# Side-chain swaps in a minibinder against tetrahydropyridine-dicarboxylate N-acetyltransferase

This site asks a binder to cover nonpolar proline, valine and leucine side chains while accommodating the acids and histidines scattered among them. It belongs to 2,3,4,5-tetrahydropyridine-2,6-dicarboxylate N-acetyltransferase from Hyphomicrobiales.

Target sequence, possibly one domain of the enzyme: MKTLLHRLRSGRNPHNETRLHLAKMVKTHGFSIGSYSYGRPKVRFPEAGRHLTIGRYCSIADRVEILLGGGHRLDWVTTYPFAAMGGLWPGVEAPADYHASRGDVTIGSDVWLGSGCMILSGVTIGHGAVVGAHAVVSRDVPPYAIVAGNPARVIRHRFDPEHVVALLETAWWDLPPEAVHALVPLLQSDRIDDLIAAARAARAGGVAGGA

Starting binder, 94 residues: MSERLDQILKYMIDGMKVMRKRARRMRRRSRRRGSGLSAESRRELRRLTRESRKLTRKFRRLRRRMRRGRATAEEVAGLIKEFLPIVKQFKAHE

This is the structural model for those sequences.
Amino acid sequence: MKTLLHRLRSGRNPHNETRLHLAKMVKTHGFSIGSYSYGRPKVRFPEAGRHLTIGRYCSIADRVEILLGGGHRLDWVTTYPFAAMGGLWPGVEAPADYHASRGDVTIGSDVWLGSGCMILSGVTIGHGAVVGAHAVVSRDVPPYAIVAGNPARVIRHRFDPEHVVALLETAWWDLPPEAVHALVPLLQSDRIDDLIAAARAARAGGVAGGA
Amino acid sequence: MSERLDQILKYMIDGMKVMRKRARRMRRRSRRRGSGLSAESRRELRRLTRESRKLTRKFRRLRRRMRRGRATAEEVAGLIKEFLPIVKQFKAHE
Repeated sequence: MKTLLHRLRSGRNPHNETRLHLAKMVKTHGFSIGSYSYGRPKVRFPEAGRHLTIGRYCSIADRVEILLGGGHRLDWVTTYPFAAMGGLWPGVEAPADYHASRGDVTIGSDVWLGSGCMILSGVTIGHGAVVGAHAVVSRDVPPYAIVAGNPARVIRHRFDPEHVVALLETAWWDLPPEAVHALVPLLQSDRIDDLIAAARAARAGGVAGGA
Repeated sequence: MSERLDQILKYMIDGMKVMRKRARRMRRRSRRRGSGLSAESRRELRRLTRESRKLTRKFRRLRRRMRRGRATAEEVAGLIKEFLPIVKQFKAHE
């Protein structure tokens, strides 16, 4: 049974594409999920009225959770959700701002979300960032930063600021797929300057509409 | 295009803020331990902090103008040219 079900799922989504895993939520809630990202995050509170963006070329490990809501007011006398208890408290109405959400979740392109990490509401994760396994991300993550722990903190940066600015400028993940394909030998290397030059050339060659 | 440029500006603004905080910690540690940074280095870190604040204000103004559609790629490139030397000078004291 499990082996057969696994094969059927692999046949319908053979590349483990995130956009296909989340297709129903995209249709229902209007989330934005980029091509070529793989893995199946668990999106909590998708009905919270908040937007979820995941860029292109993300690597999403097992048991990743993304929260769009579920917050309780910490500045009120109680955190108990009296109005949400299915009529247990007759005549109780939900006040304005009853549920707390810190806002939309935006995950950039080329992001690695490690196994078992949790992304809280209102967080922006910059392009090229790495989230360590079991990290709890409660604050924005800079582009190309590596974060770990609970609460997650920057433990280092992948590249010097000069290279980060250049990578963000090229935004190679937004080039047409055939241009990205031509860059793969450089993308799968430590030749950052060569990659930046090639991506700049691809944009100058009239591929600017890829943005 | 404007989204890409906005993300670059945010990165530079946030990066300079982190560097200013680190410079403050280095100056405090030098005072508490009675050794470390020279008087020249402390003066230079204070100067870099002031210059990075000025640059942060320029970046914030440009971000606002970009949201209104009134910014050019040349303006962003100009600010990047100001940003990189400041980063290098901060890192020279690490």

All structures and binding effects described here are computed predictions, not measurements. Each variant is ranked against the incumbent, the best design so far. Residues numbered above 100 are the target's, and the rest are the binder's.

At the start, binder helix 1 meets the target through R4, Q7, I8 and Y11, while helix 3 contributes I80, L84 and K91.

## R4E

Binder R4, in helix 1, hydrogen-bonds to the backbone of target E169 and rests against A171 and the similarly charged R203. As I read the prediction, R4E is a large loss for binding. No reliable bound pose emerges. Glutamate might complement R203, but it cannot donate the backbone hydrogen bond, which may matter more.

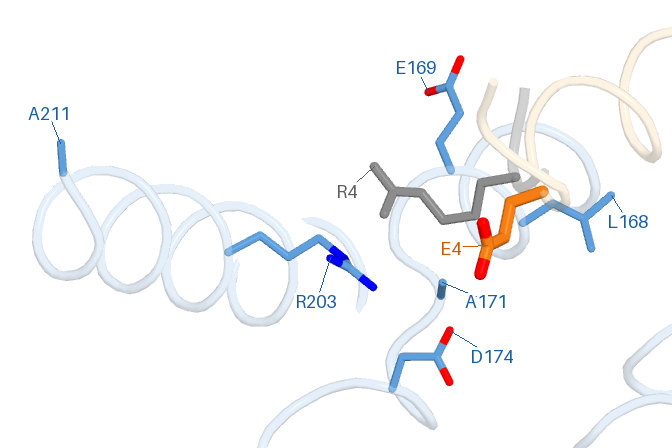
R4E near target E169, A171 and R203, with the old side chain gray, the new one orange and target residues blue. Only one of the repeated predictions is pictured each time, with dashes for its possible hydrogen bonds; the text follows the consensus of the predictions, so the two can differ.

## I8F

I8, in helix 1, lies against target L168 and E169. Applied to this binder, I8F is predicted to be strongly detrimental to binding. The variant cannot be placed with confidence, perhaps because the ring is too bulky for the space isoleucine fills.

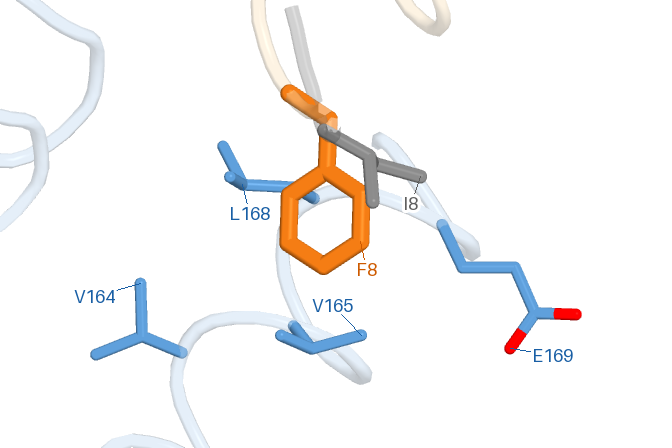
I8F overlaid on the incumbent's pose, with target V164, V165, L168 and E169.

## R4D

This swap puts a short acid in place of the arginine that reaches target E169, A171 and R203. If R4D is applied, binding is expected to fall sharply. The complex is again uncertain. Like glutamate, aspartate lacks the hydrogen-bond donor and may be repelled by E169.

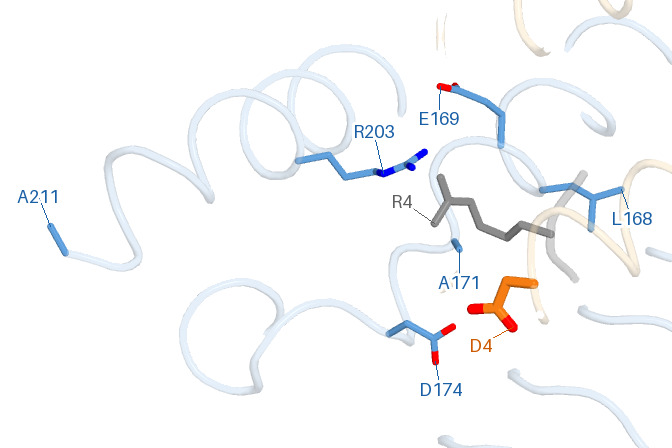
R4D with target E169, A171, D174 and R203.

## K10R

K10, in helix 1, has no lasting contact with the target. I read K10R as a predicted loss for binding. The arginine only grazes target D140, so another flexible cation seems to gain little here, though that does not explain the decline.

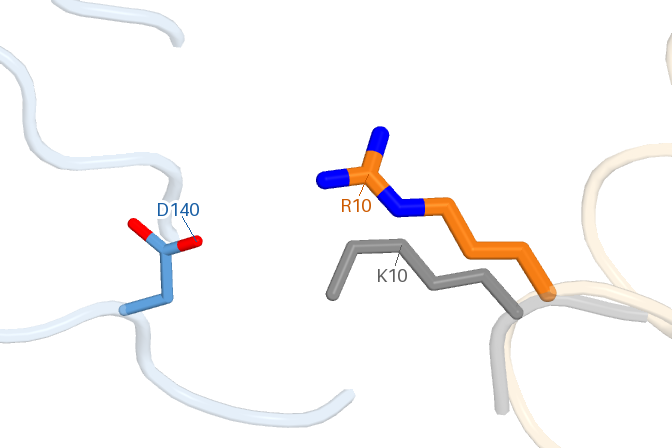
K10R beside target D140.

## M1Y

M1, in the binder's N-terminal loop, makes no consistent target contact. In this binder, M1Y is predicted to be very harmful to binding. No dependable pose results, and the contacts offer no explanation.

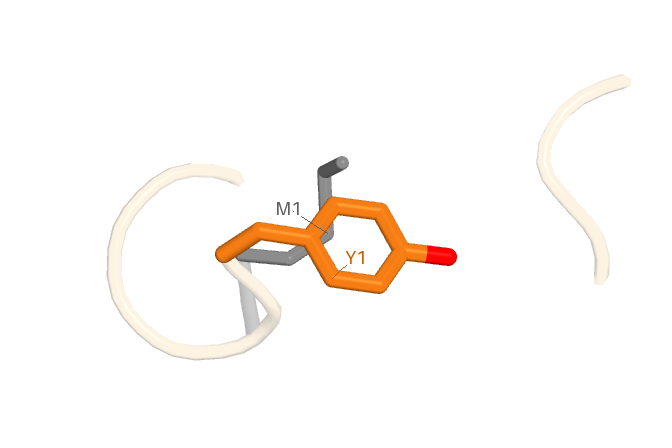
M1Y, with no target residue near enough to draw.

## Y11G, E40R and A71G

Y11, in helix 1, spreads across target P143, P161, V164, V165 and L168. Neither E40 in helix 2 nor A71 in a loop steadily touches the target. With all three swaps, computed binding drops steeply. The binder has no convincing placement. Removing the ring may leave this version of the interface with too little packing, but the swaps cannot be judged separately.

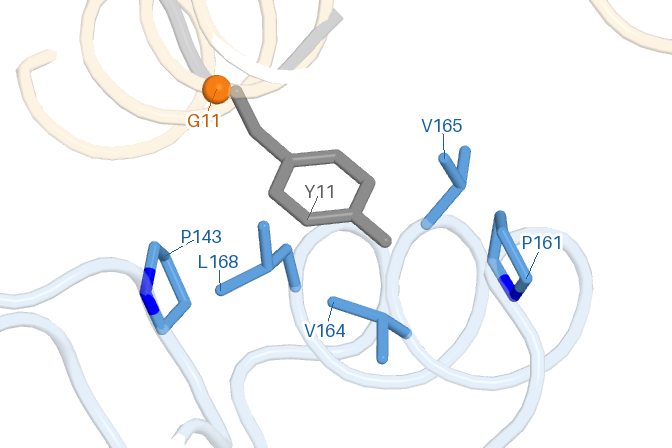
Y11G overlaid on the incumbent's pose, with target P143, P161, V164, V165 and L168.

## I8L, M19F and F83L

I8 contacts target L168 and E169, M19 farther along helix 1 has no steady partner, and F83 in helix 3 brushes P161. By my reading, the combination is a major loss for predicted binding. Its pose is unresolved. All three positions stay hydrophobic, which suggests a problem of shape without locating it. The starting design remains the incumbent.

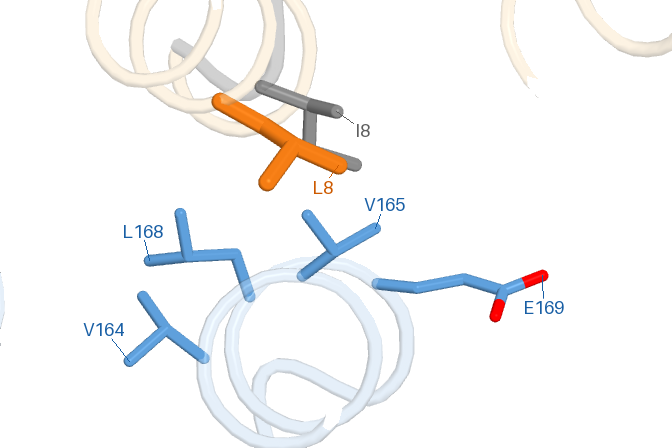
I8L overlaid on the incumbent's pose, with target V164, V165, L168 and E169.

## K10W

Here a large aromatic replaces the unengaged lysine of helix 1. K10W is predicted to be highly beneficial for binding, and the variant becomes the incumbent.

W10 covers target T124, I125 and G126 along with D140, V141, P142 and P143. The broad, rigid indole probably buries proline and backbone surface that lysine and arginine leave open. Nearby, binder E3 gains a hydrogen bond to target H127, Q7 moves its bond to that residue's backbone, and D14 settles against P142.

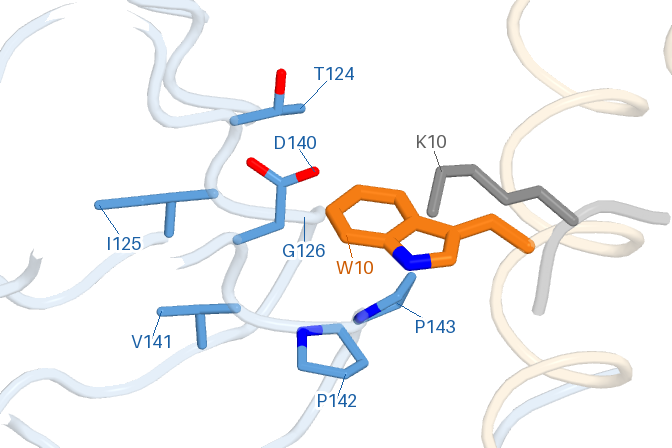
K10W with target T124 to G126 and D140 to P143.

## F83V

In the new incumbent, F83 of helix 3 sits against target P161 and V165. If F83V is applied, modelled binding goes far down. Valine keeps no steady contact. Binder I80 also loses V165, and L84 and V87 lose P161, although I8 picks up V165. The ring's reach probably helps seat helix 3, and F83 stays.

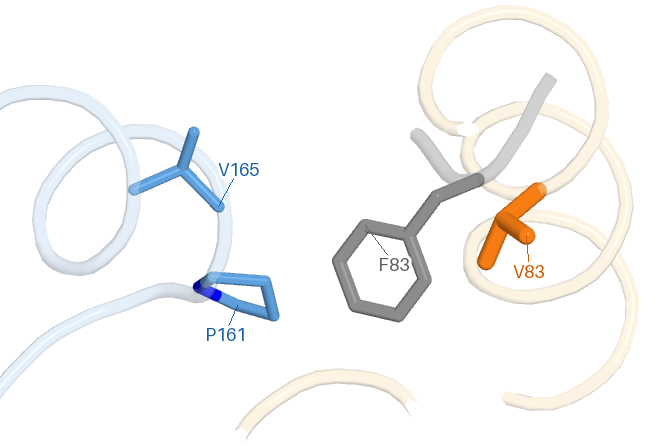
F83V with target P161 and V165.

## R4H, Q7D and K91G

In helix 1, R4 bonds to the backbone of target E169 and Q7 to that of H127. K91, in helix 3, forms a salt bridge with D160. I see these swaps together as a large predicted loss for binding.

H4 keeps contact with A171 and bonds to D174, D7 bonds to H127, and G91 has no partner. The E3 bond to H127 and the W10 contact with I125 also disappear. The new bonds apparently fail to replace the backbone bonds and salt bridge, but no one swap can be blamed.

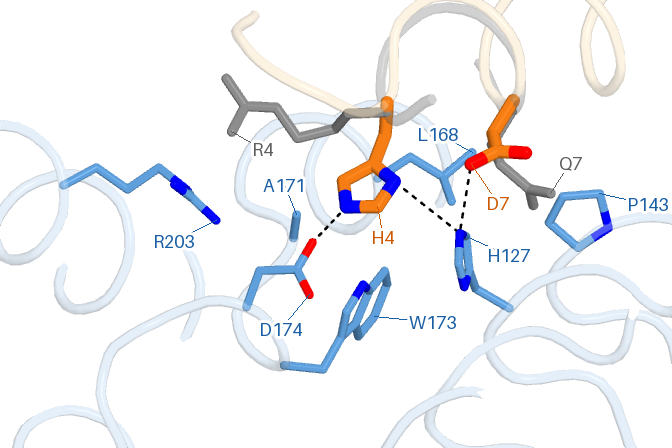
R4H and Q7D with target H127, A171, D174 and R203.

## W10L

W10 spans the target stretches T124 to G126 and D140 to P143. Applied to the incumbent, W10L is predicted to be severely detrimental to binding. No trustworthy complex is found. Hydrophobicity alone seems insufficient, since leucine lacks the flat area needed to cover both stretches.

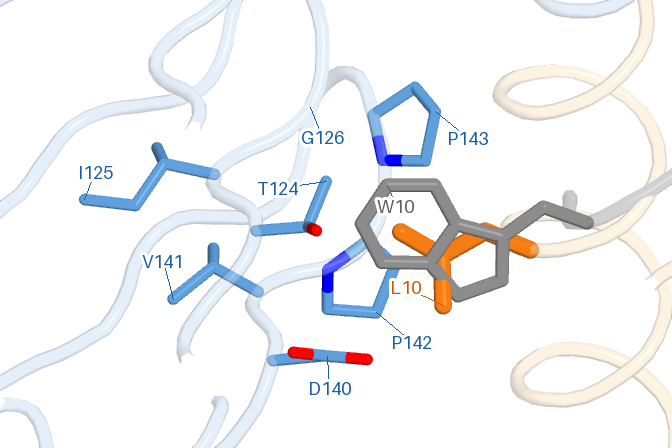
W10L with target T124 to G126 and D140 to P143.

## L84D

L84, in helix 3, leans on target P161 and E162. With L84D, binding is expected to go down markedly. Aspartate only skims E162, and W10 loses I125. Gains elsewhere, including a D14 hydrogen bond to H157 and a K91 salt bridge to E162, do not compensate. The likely cost is trading nonpolar packing for a negative charge beside a target acid.

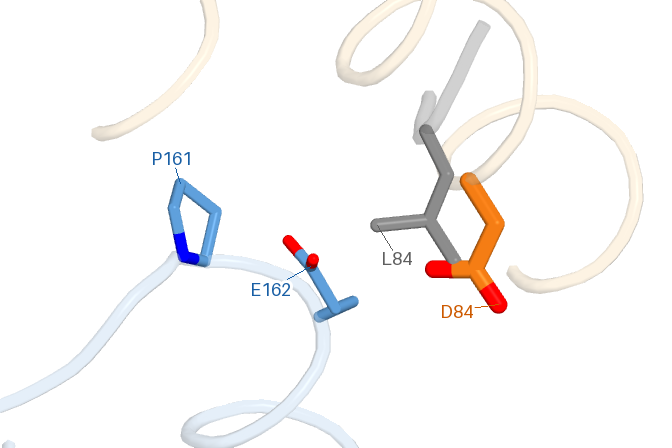
L84D with target P161 and E162.

## Y11V

Y11 still contacts target P143, P161, V164, V165 and L168, now with W10 beside it. The way I see it, Y11V is a gain for predicted binding, and it joins K10W in the incumbent.

Valine retains P143, V164 and L168. Binder R4 now reaches L168, Q7 reaches G126 and D14 hydrogen-bonds to H157, while W10 gives up I125 and G126 and L84 gives up P161. A smaller side chain may let helix 1 settle differently once tryptophan anchors it.

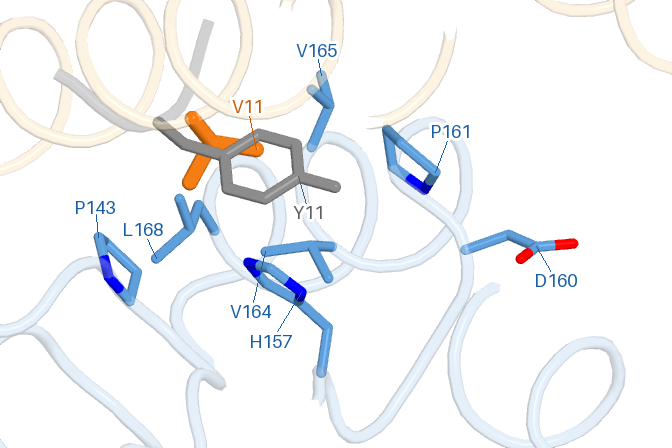
Y11V with target P143, P161, V164, V165 and L168.

## M1D, V11G and M66L

V11 touches target P143, V164 and L168, whereas terminal M1 and helix 2's M66 have no stable target contacts. Together, the swaps are predicted to be beneficial for binding, and all three carry forward.

D1 and L66 remain unengaged, and G11 lightly meets P143, V165 and L168. Binder W10 regains G126, M12 gains V165 and V18 gains H157, although R4 and Q7 shed some packing. Glycine may let the helix lie closer, but its effect is not isolated. It also appears in the poorly ranked Y11G combination, which lacks W10 and has different companion swaps, so context probably matters.

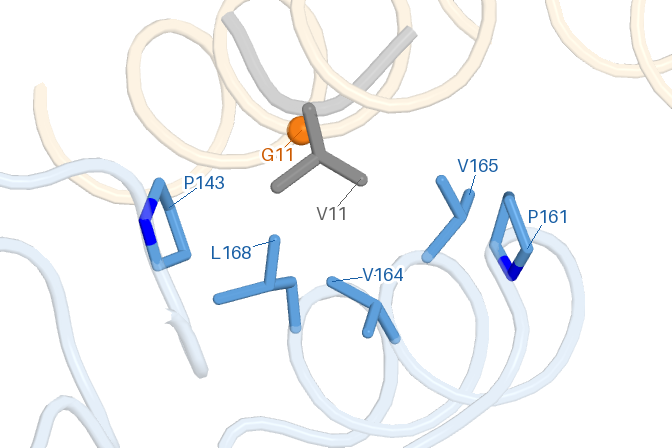
V11G with target P143, P161, V164, V165 and L168.

## I80L

I80, in helix 3, rests on target V165. If I80L is applied, predicted binding stays about flat. Leucine makes the same contact, suggesting that either branching pattern fits. The incumbent keeps I80.

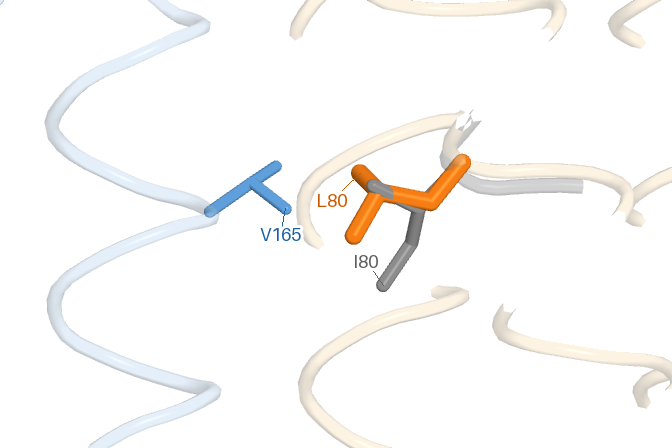
I80L beside target V165.

## M1D, K10W, Y11G and M66L together

The best design carries these four swaps, ranks far above the start and has a confidently predicted interface.

Its sequence: DSERLDQILWGMIDGMKVMRKRARRMRRRSRRRGSGLSAESRRELRRLTRESRKLTRKFRRLRRRLRRGRATAEEVAGLIKEFLPIVKQFKAHE

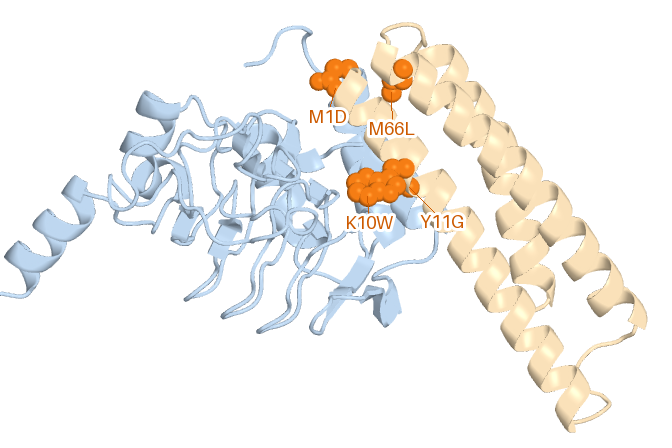
The final complex, with the target pale blue, the binder pale orange and side chains that differ from the start as orange spheres.

On helix 1, the predictions favor tryptophan at position 10, lying across target T124, G126 and D140 to P143, over lysine, arginine or leucine. With it in place, they favor a small residue at 11, while I8, M12, V18 and M19 supply nonpolar contact along the target helix from P161 to E169. Helix 3 covers that same helix with an aromatic at 83, a nonpolar leucine at 84 and either isoleucine or leucine at 80.

Around this core, the favored design keeps R4 bonded to the target's E169 backbone, E3 and Q7 to H127, and D14 to H157. Binder R22 and K91 pair with target D160, and K91 also with E162. The predictions argue against acids at 4 or 84, phenylalanine at 8, valine at 83 and, for no evident structural reason, tyrosine at 1.